The starting design is a nanobody that sits against a largely helical surface of its target, a bacterial chemotaxis protein.

Target sequence: MKEFIEYLTRQIDAGRDDIMALEKDGRQDDADFAKVRTNIYEVCRTVTNALKDRPNAGAGAVKAQLERFRTAWQAALDKAREHGDARNIVVEETKLAALADVAAHFPEADR

Starting nanobody: DVQLVESGGGLVQPGGSLRLSCAASESLSSIIQVAWYRQGPGEQRELVAVIVGDIFTYYADSVKGRFTISRDNAKNMVYLLMSNLRPEDTAVYYCNRDERRPWGQGTQVTVSS

A model of the two together, with the target as the first chain:
């Protein structure tokens, strides 16, 4: 779990650097989506820290909550597509892509 | 840059209630999570409650059942309703989006007779 939290922290720090560079380069739309991505790593780190020390299912509780996020954000993406809301489609796709990366780094050994 | 401003603190007797407010400078739909923290005298800052969208809430064991976090997207507000307050709840309360982001001034809650 420590290496997972360190990975999330590195992604947050890298995301802040990306945002600064994009804004300096005048690429505000790209910077806004980088903010969304960075926020997902912040959320996942907060949830991991909140749940990891629960007596009976720390890592399992984190994994279950990440899946609840995926389900909720997939539903939001589906709704944005239904309404043709182009900006929210990209926002929700960005959330899901970041969450997929988080899930791919989730430690299997700490189940 | 998103700014979060805490308010609603004060002096209250044990068993009393207070509602803290966290006002956001941007739409809460672009602010995925907000959390309340507190720091008592001589203590480290500790997480009190978290809200992520409308799909996740978390409470520290010390406040579970007594505190309620909620959000009002129309008003760009996050609230912490504190009930059955105890002297141990005395602290400066902060809202933030993540512990590595800059901290606001906080709002003082004092629970005393």
């Amino acid at each position: 779990m420590k290496e997972f939290i360190e990975y999330l922290t590195r992604q947050i720090d890298a995301g802040r650097d990306d945002i600064m560079a994009l804004e300096k380069d005048g690429r505000q739309d790209d910077a806004d989506f980088a903010k969304v991505r960075t926020n997902i790593y912040e959320v996942c780190r907060t949830v991991t820290n909140a749940l990891k020390d629960r007596p009976n299912a720390g890592a399992g509780a984190v994994k279950a909550q990440l899946e609840r996020f995926r389900t909720a954000w997939q539903a939001a993406l589906d709704k944005a597509r239904e309404h043709g809301d182009a900006r929210n489609i990209v926002v929700e796709e960005t959330k899901l892509a970041a969450l997929a990366d988080v899930a791919a780094h989730f430690p299997e050994a700490d189940r | 840059d998103v700014q979060l401003v805490e308010s609603g603190g004060g002096l209250v007797q044990p068993g009393g209630s207070l509602r803290l407010s966290c006002a956001a400078s941007e739409s809460l739909s672009s602010i995925i999570q907000v959390a309340w923290y507190r720091q008592g005298p001589g203590e480290q800052r500790e997480l009190v409650a978290v809200i992520v969208g409308d799909i996740f809430t978390y409470y520290a064991d010390s406040v579970k059942g007594r505190f309620t976090i909620s959000r009002d997207n129309a008003k760009n507000m996050v609230y912490l309703l504190m009930s059955n307050l105890r002297p141990e709840d005395t602290a400066v309360y902060y809202c933030n989006r993540d512990e590595r982001r800059p901290w606001g001034q906080g709002t003082q809650v004092t629970v005393s007779s």

Residues are numbered sequentially along each chain, not by an antibody scheme. The binder's CDR1 loop meets target Asn39, Val43 and Thr46. CDR2 covers a mostly hydrophobic patch around target Val47 and Phe69, and CDR3 faces the target's charged Asp13, Arg16, Glu42 and Arg45. All structures and binding outcomes here come from computation, not measurement.

## Mutant 1

Q: What does I55L+R100Y, spanning CDR2 and CDR3, do to the starting design?

A: Predicted affinity is lower. Binder Leu55 adds a contact with target Trp73, but Tyr100 lacks the arginine's salt bridge to target Asp13 and its backbone hydrogen bond to target Arg16. Those losses may outweigh the gain, though neither substitution is tested alone.

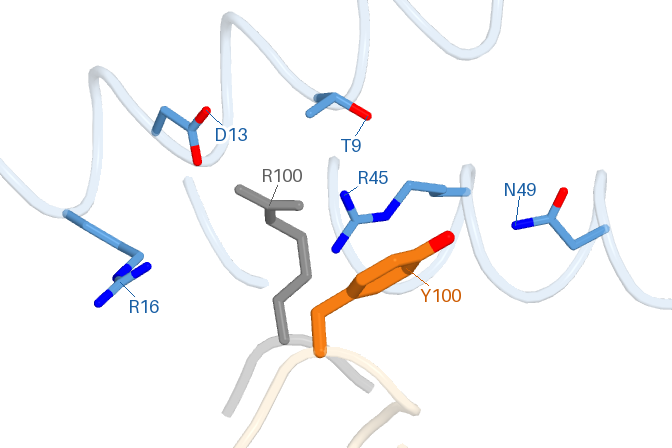
R100Y, with the old side chain in gray, the new one in orange, and target residues including Asp13, Arg16 and Arg45 in blue. Here and below, any dashes link polar atoms that lie close in one sampled model; the text counts only contacts that most of the models share.

## Mutant 2

Q: How does R101E, a charge reversal in CDR3, fare?

A: The modelled interface deteriorates. Binder Arg101 pairs with target Glu42 and hydrogen-bonds to target Asn39. Glutamate trades these for a salt bridge to target Arg16, probably a poor exchange because it puts a negative charge beside Glu42.

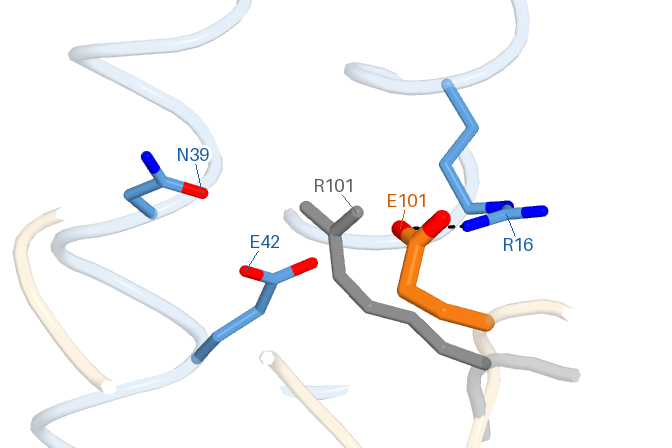
R101E among target Arg16, Asn39 and Glu42.

## Mutant 3

Q: What follows from T57I, which makes CDR2 more hydrophobic?

A: Computed binding is essentially unchanged, and the start remains the running best. Neither side chain keeps in contact with the target, which likely explains the indifference.

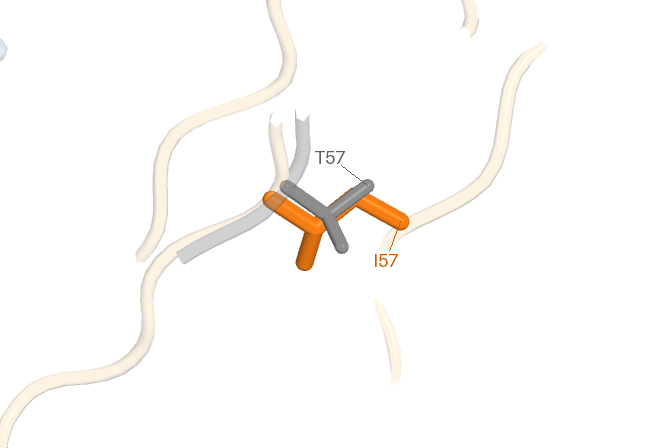
T57I, with no target residue near enough to draw.

## Mutant 4

Q: What happens when S30L+F56W enlarges side chains in CDR1 and CDR2?

A: The modelled interface improves, making this the running best. Binder Ser30 only grazes target Asn39, whereas Leu30 rests against target Asp32. Binder Trp56 keeps the phenylalanine's partners, target Val47, Gln65 and Phe69, and its larger ring may cover them more fully. The backbone of binder Ile32 also gains a hydrogen bond to Asn39. Neither substitution can take sole credit.

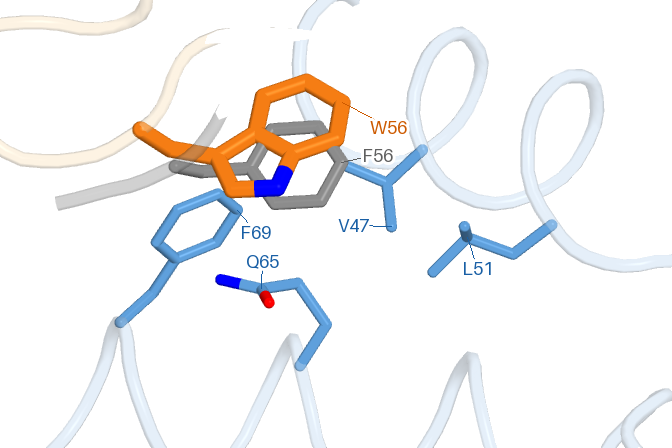
F56W beside target Val47, Leu51, Gln65 and Phe69.

## Mutant 5

Q: What comes of I32R+I55G, which adds a charge to CDR1 and removes a CDR2 side chain?

A: Computed binding goes down sharply, and the nanobody shifts on the target. Binder Arg32 loses the isoleucine's contacts with target Ile40 and Lys95, perhaps repelled by the lysine. Glycine gives up the packing against target Phe69, Ala72 and Trp73. Either substitution could be responsible.

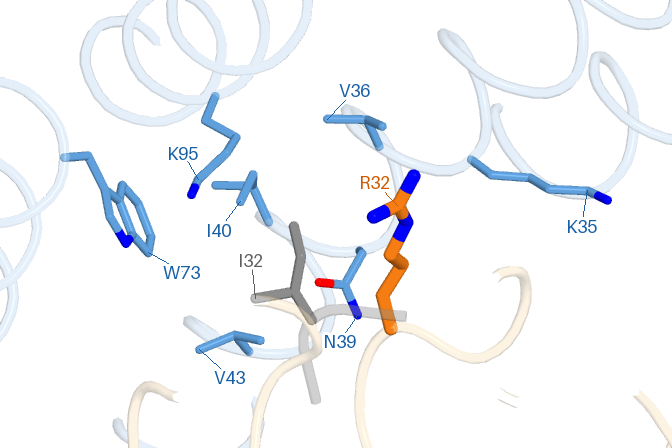
I32R near target Val36, Asn39, Ile40 and Lys95.

## Mutant 6

Q: How does the running best respond to I32P, a proline in CDR1?

A: The substitution is predicted to destabilize the complex. Proline still touches target Asn39 but leaves target Val36, Ile40 and Lys95. Binder residues 32 and 33 also lose backbone hydrogen bonds to Asn39, plausibly because proline has no amide hydrogen and constrains the loop. New hydrogen bonds from binder Leu30 and Trp56 apparently do not compensate.

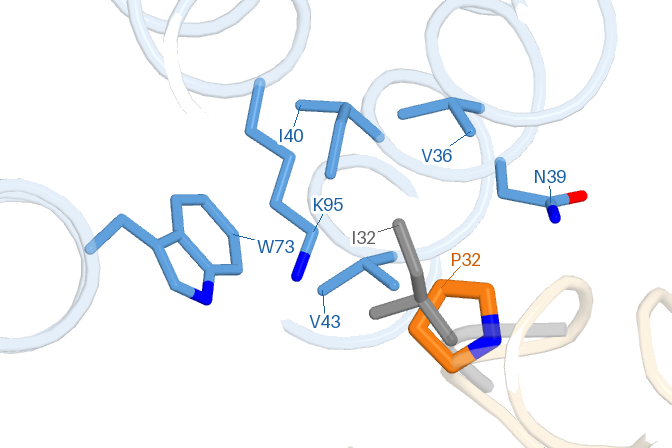
I32P with target Val36, Asn39, Ile40 and Lys95.

## Mutant 7

Q: What is the effect of G53E, an acidic side chain in CDR2?

A: Predicted affinity is higher, and G53E joins S30L+F56W in the running best. Where glycine has no lasting contact, binder Glu53 forms a salt bridge with target Lys95 and both leans on and hydrogen-bonds to target Trp73. These partners suit a carboxylate and seem to outweigh the losses, which include the backbone hydrogen bonds from binder Ile32 and Gln33 to target Asn39.

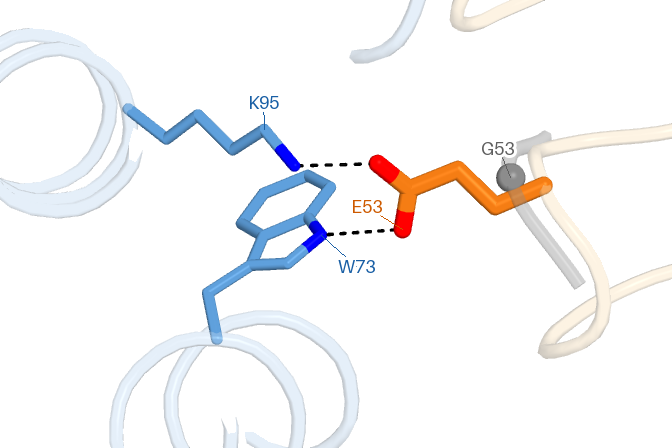
G53E beside target Trp73 and Lys95.

## Mutant 8

Q: How does V50N+D98Q, placing neutral amides in CDR2 and CDR3, turn out?

A: The modelled interface deteriorates badly. Binder Asn50 scarcely reaches target Thr46, against which the valine sits, and binder Gln98 loses the aspartate's salt bridges to target Arg16 and Arg45. Lost packing and lost charge pairing may both contribute.

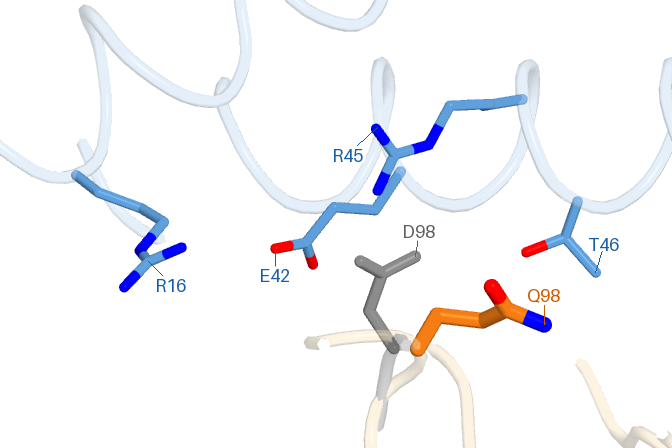
D98Q near target Arg16, Glu42, Arg45 and Thr46.

## Mutant 9

Q: What happens when Y58K swaps a CDR2 ring for a flexible, charged chain?

A: Predicted affinity holds about level, so the binder keeps Tyr58. Lysine preserves the contact with target Ala50, suggesting that this spot does not require an aromatic ring.

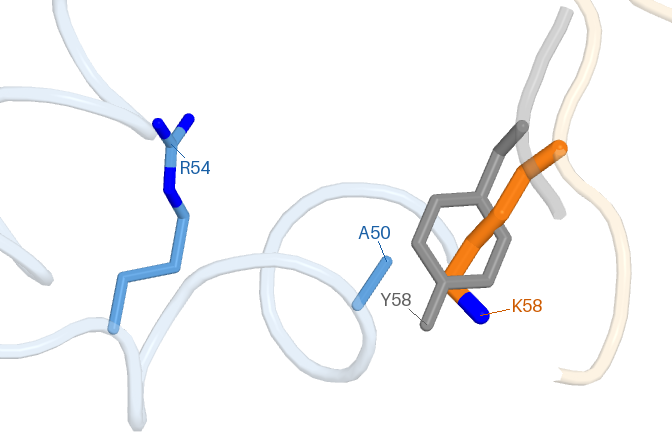
Y58K next to target Ala50 and Arg54.

## Mutant 10

Q: What does I32P+E99G do, combining the CDR1 proline with a CDR3 glycine?

A: Computed binding goes down. Binder position 32 loses contact with target Lys95, and position 99 loses a glancing touch on target Arg45. Nearby, binder Asp98 loses its salt bridge to Arg45, and binder Arg100 its backbone hydrogen bond to target Arg16. Glycine may loosen CDR3, though this mutant alone cannot separate the substitutions.

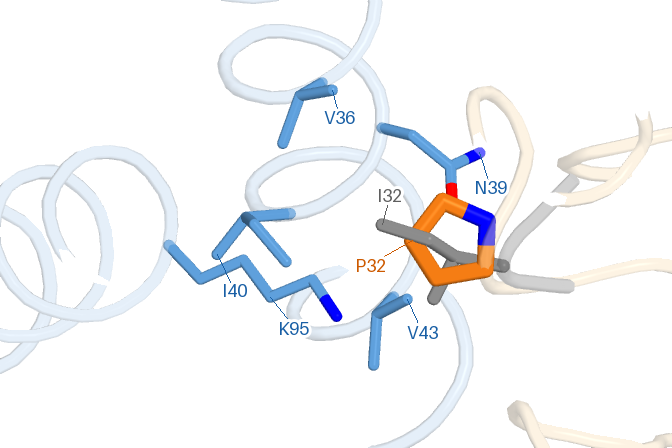
I32P near target Asn39, Val43 and Lys95.

## Mutant 11

Q: What results from R97S, which shortens a CDR3 side chain?

A: The modelled interface is about as good as before, and the substitution is not kept. The arginine's hydrogen bond to target Asn39 disappears, and serine merely brushes target Glu42. Binder Ile32 regains its backbone bond to Asn39, which may offset the loss.

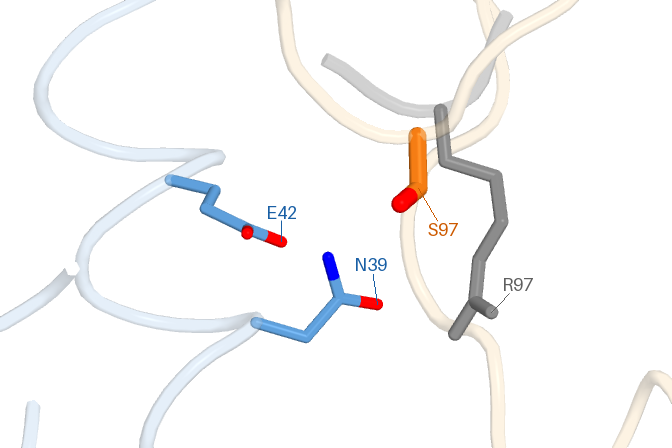
R97S beside target Asn39 and Glu42.

## Mutant 12

Q: How does V52Y, introducing an aromatic ring into CDR2, fare?

A: It is predicted to destabilize the complex severely. Binder Val52 nestles against target Val43 and Phe69, while tyrosine exchanges Phe69 for target Trp73. Binder Glu53 loses its hydrogen bond to Trp73, and binder Asp98 its salt bridge to target Arg45. The ring is probably too bulky for this space.

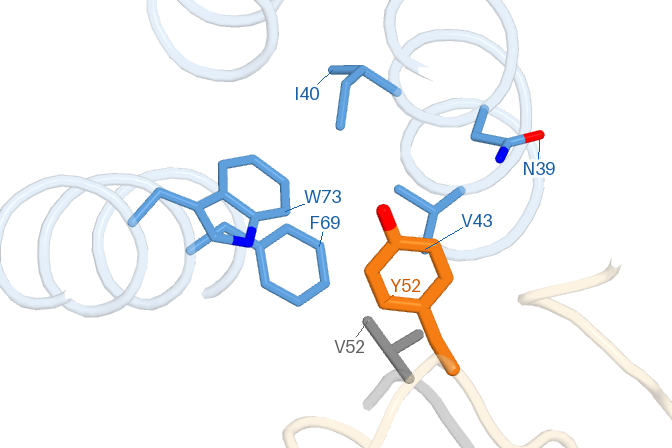
V52Y among target Val43, Phe69 and Trp73.

## Mutant 13

Q: What follows when W56V puts a small, branched side chain in CDR2?

A: Predicted affinity is much lower. Valine still meets target Gln65 and Phe69 but no longer reaches target Val47. It seems too short to span the patch that tryptophan covers.

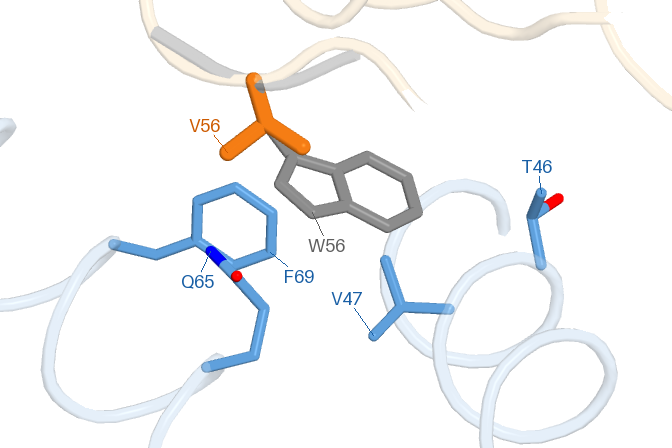
W56V facing target Val47, Gln65 and Phe69.

## Mutant 14

Q: What does R101Y do by replacing a CDR3 charge with a polar ring?

A: Computed binding stays about the same, so binder Arg101 remains. Tyrosine replaces the salt bridge to target Glu42 with a hydrogen bond and packing, and lies against target Arg16 without charge repulsion. This may balance the lost hydrogen bond to target Asn39.

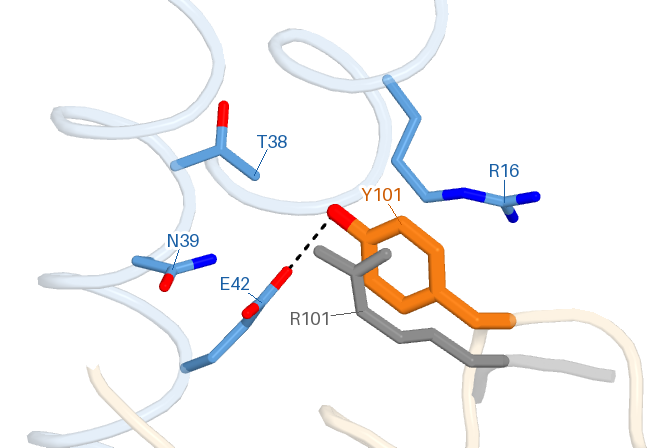
R101Y with target Arg16, Asn39 and Glu42.

## Mutant 15

Q: How does W56L, a medium-sized aliphatic side chain in CDR2, compare with the running best?

A: The modelled interface deteriorates, though less than with valine. Leucine likewise keeps target Gln65 and Phe69 and misses target Val47. Its extra bulk may soften the loss, but these contacts do not distinguish it from valine.

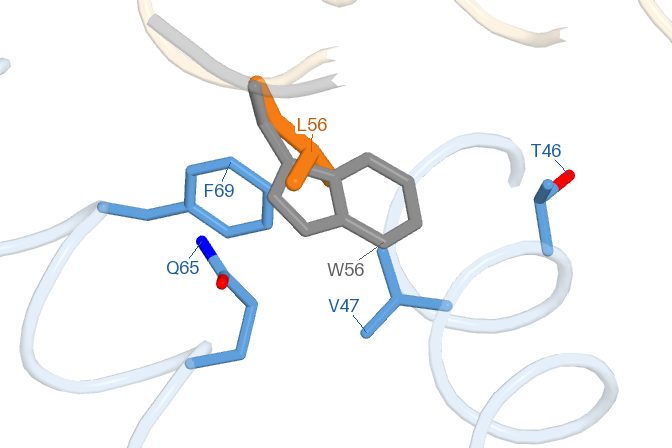
W56L facing target Val47, Gln65 and Phe69.

## Mutant 16

Q: What does I32P do alone, in a binder that now carries Glu53?

A: Computed binding goes up, and this becomes the running best. Proline keeps target Asn39 and exchanges target Lys95 for Val43, while the backbone of binder Leu30 gains a hydrogen bond to Asn39.

This design differs from mutant 6 only by G53E. Proline may cost less now because Glu53 engages Lys95, and the backbone bonds from binder residues 32 and 33 are already absent. Mutant 10 differs only by E99G, which points to the glycine as the liability there.

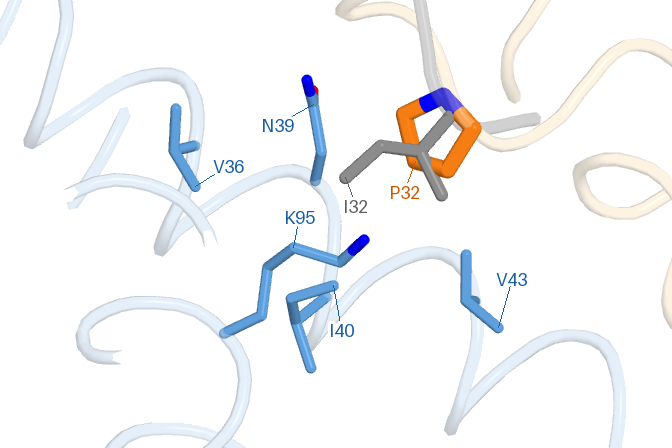
I32P beside target Asn39, Val43 and Lys95.

## Mutant 17

Q: What comes of V52T+D98S, placing small hydroxyl side chains in CDR2 and CDR3?

A: Predicted affinity is far lower. Binder Thr52 still meets target Val43 and Phe69, but brings a polar group to a hydrophobic spot. Binder Ser98 loses the salt bridge to target Arg16, and binder Glu99 and Arg100 lose theirs to target Arg45 and Asp13. A disrupted charge network is a plausible cause, although the threonine may share the blame.

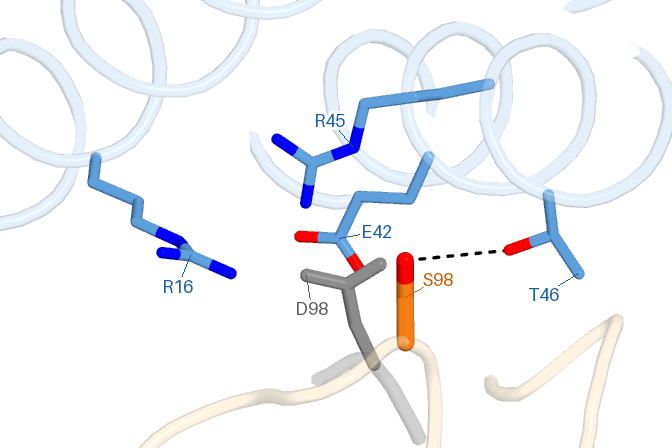
D98S near target Arg16, Glu42 and Arg45.

## The overall best design

Mutant 16, carrying S30L+I32P+G53E+F56W, is the overall best. Its interface is modelled with confidence, and its predicted affinity is far higher than that of the start.

Final nanobody: DVQLVESGGGLVQPGGSLRLSCAASESLSLIPQVAWYRQGPGEQRELVAVIVEDIWTYYADSVKGRFTISRDNAKNMVYLLMSNLRPEDTAVYYCNRDERRPWGQGTQVTVSS

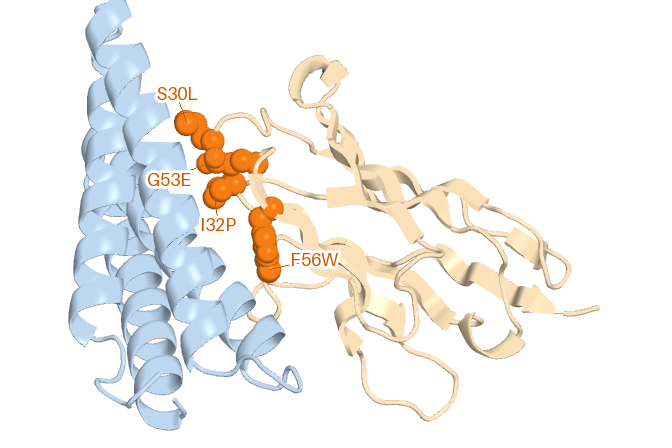
The whole final complex, with the target in pale blue, the binder in pale orange and the substituted side chains as orange spheres.

## What this target wants

In the binder's CDR2, the predictions favor hydrophobic side chains sized to their sites: compact Val52 against target Val43 and Phe69, and broad Trp56 across target Val47, Gln65 and Phe69. Binder Val50 and Ile55 extend this surface, though neither is tested alone. Beside it, glutamate is favored at binder position 53, reaching target Trp73 and Lys95.

In CDR1, the favored design has Leu30 against target Val91, Gln33 hydrogen-bonded to target Thr46, and Pro32 on target Asn39 and Val43. The proline helps only once binder Glu53 is present, so a rejected substitution can merit another try after its surroundings change.

In CDR3, the predictions favor keeping Asp98, Glu99 and Arg100, paired with target Arg16, Arg45 and Asp13 respectively, although the evidence comes from combined substitutions. Binder position 101 accepts arginine or tyrosine as a partner for target Glu42, and binder positions 57, 58 and 97 tolerate the substitutions tried.

The predictions argue against a bulky ring at binder position 52, smaller aliphatic side chains at 56, glycine at 99 and a negative charge at 101. They also disfavor combinations that remove CDR3's salt bridges or replace hydrophobic contacts with polar groups or glycine.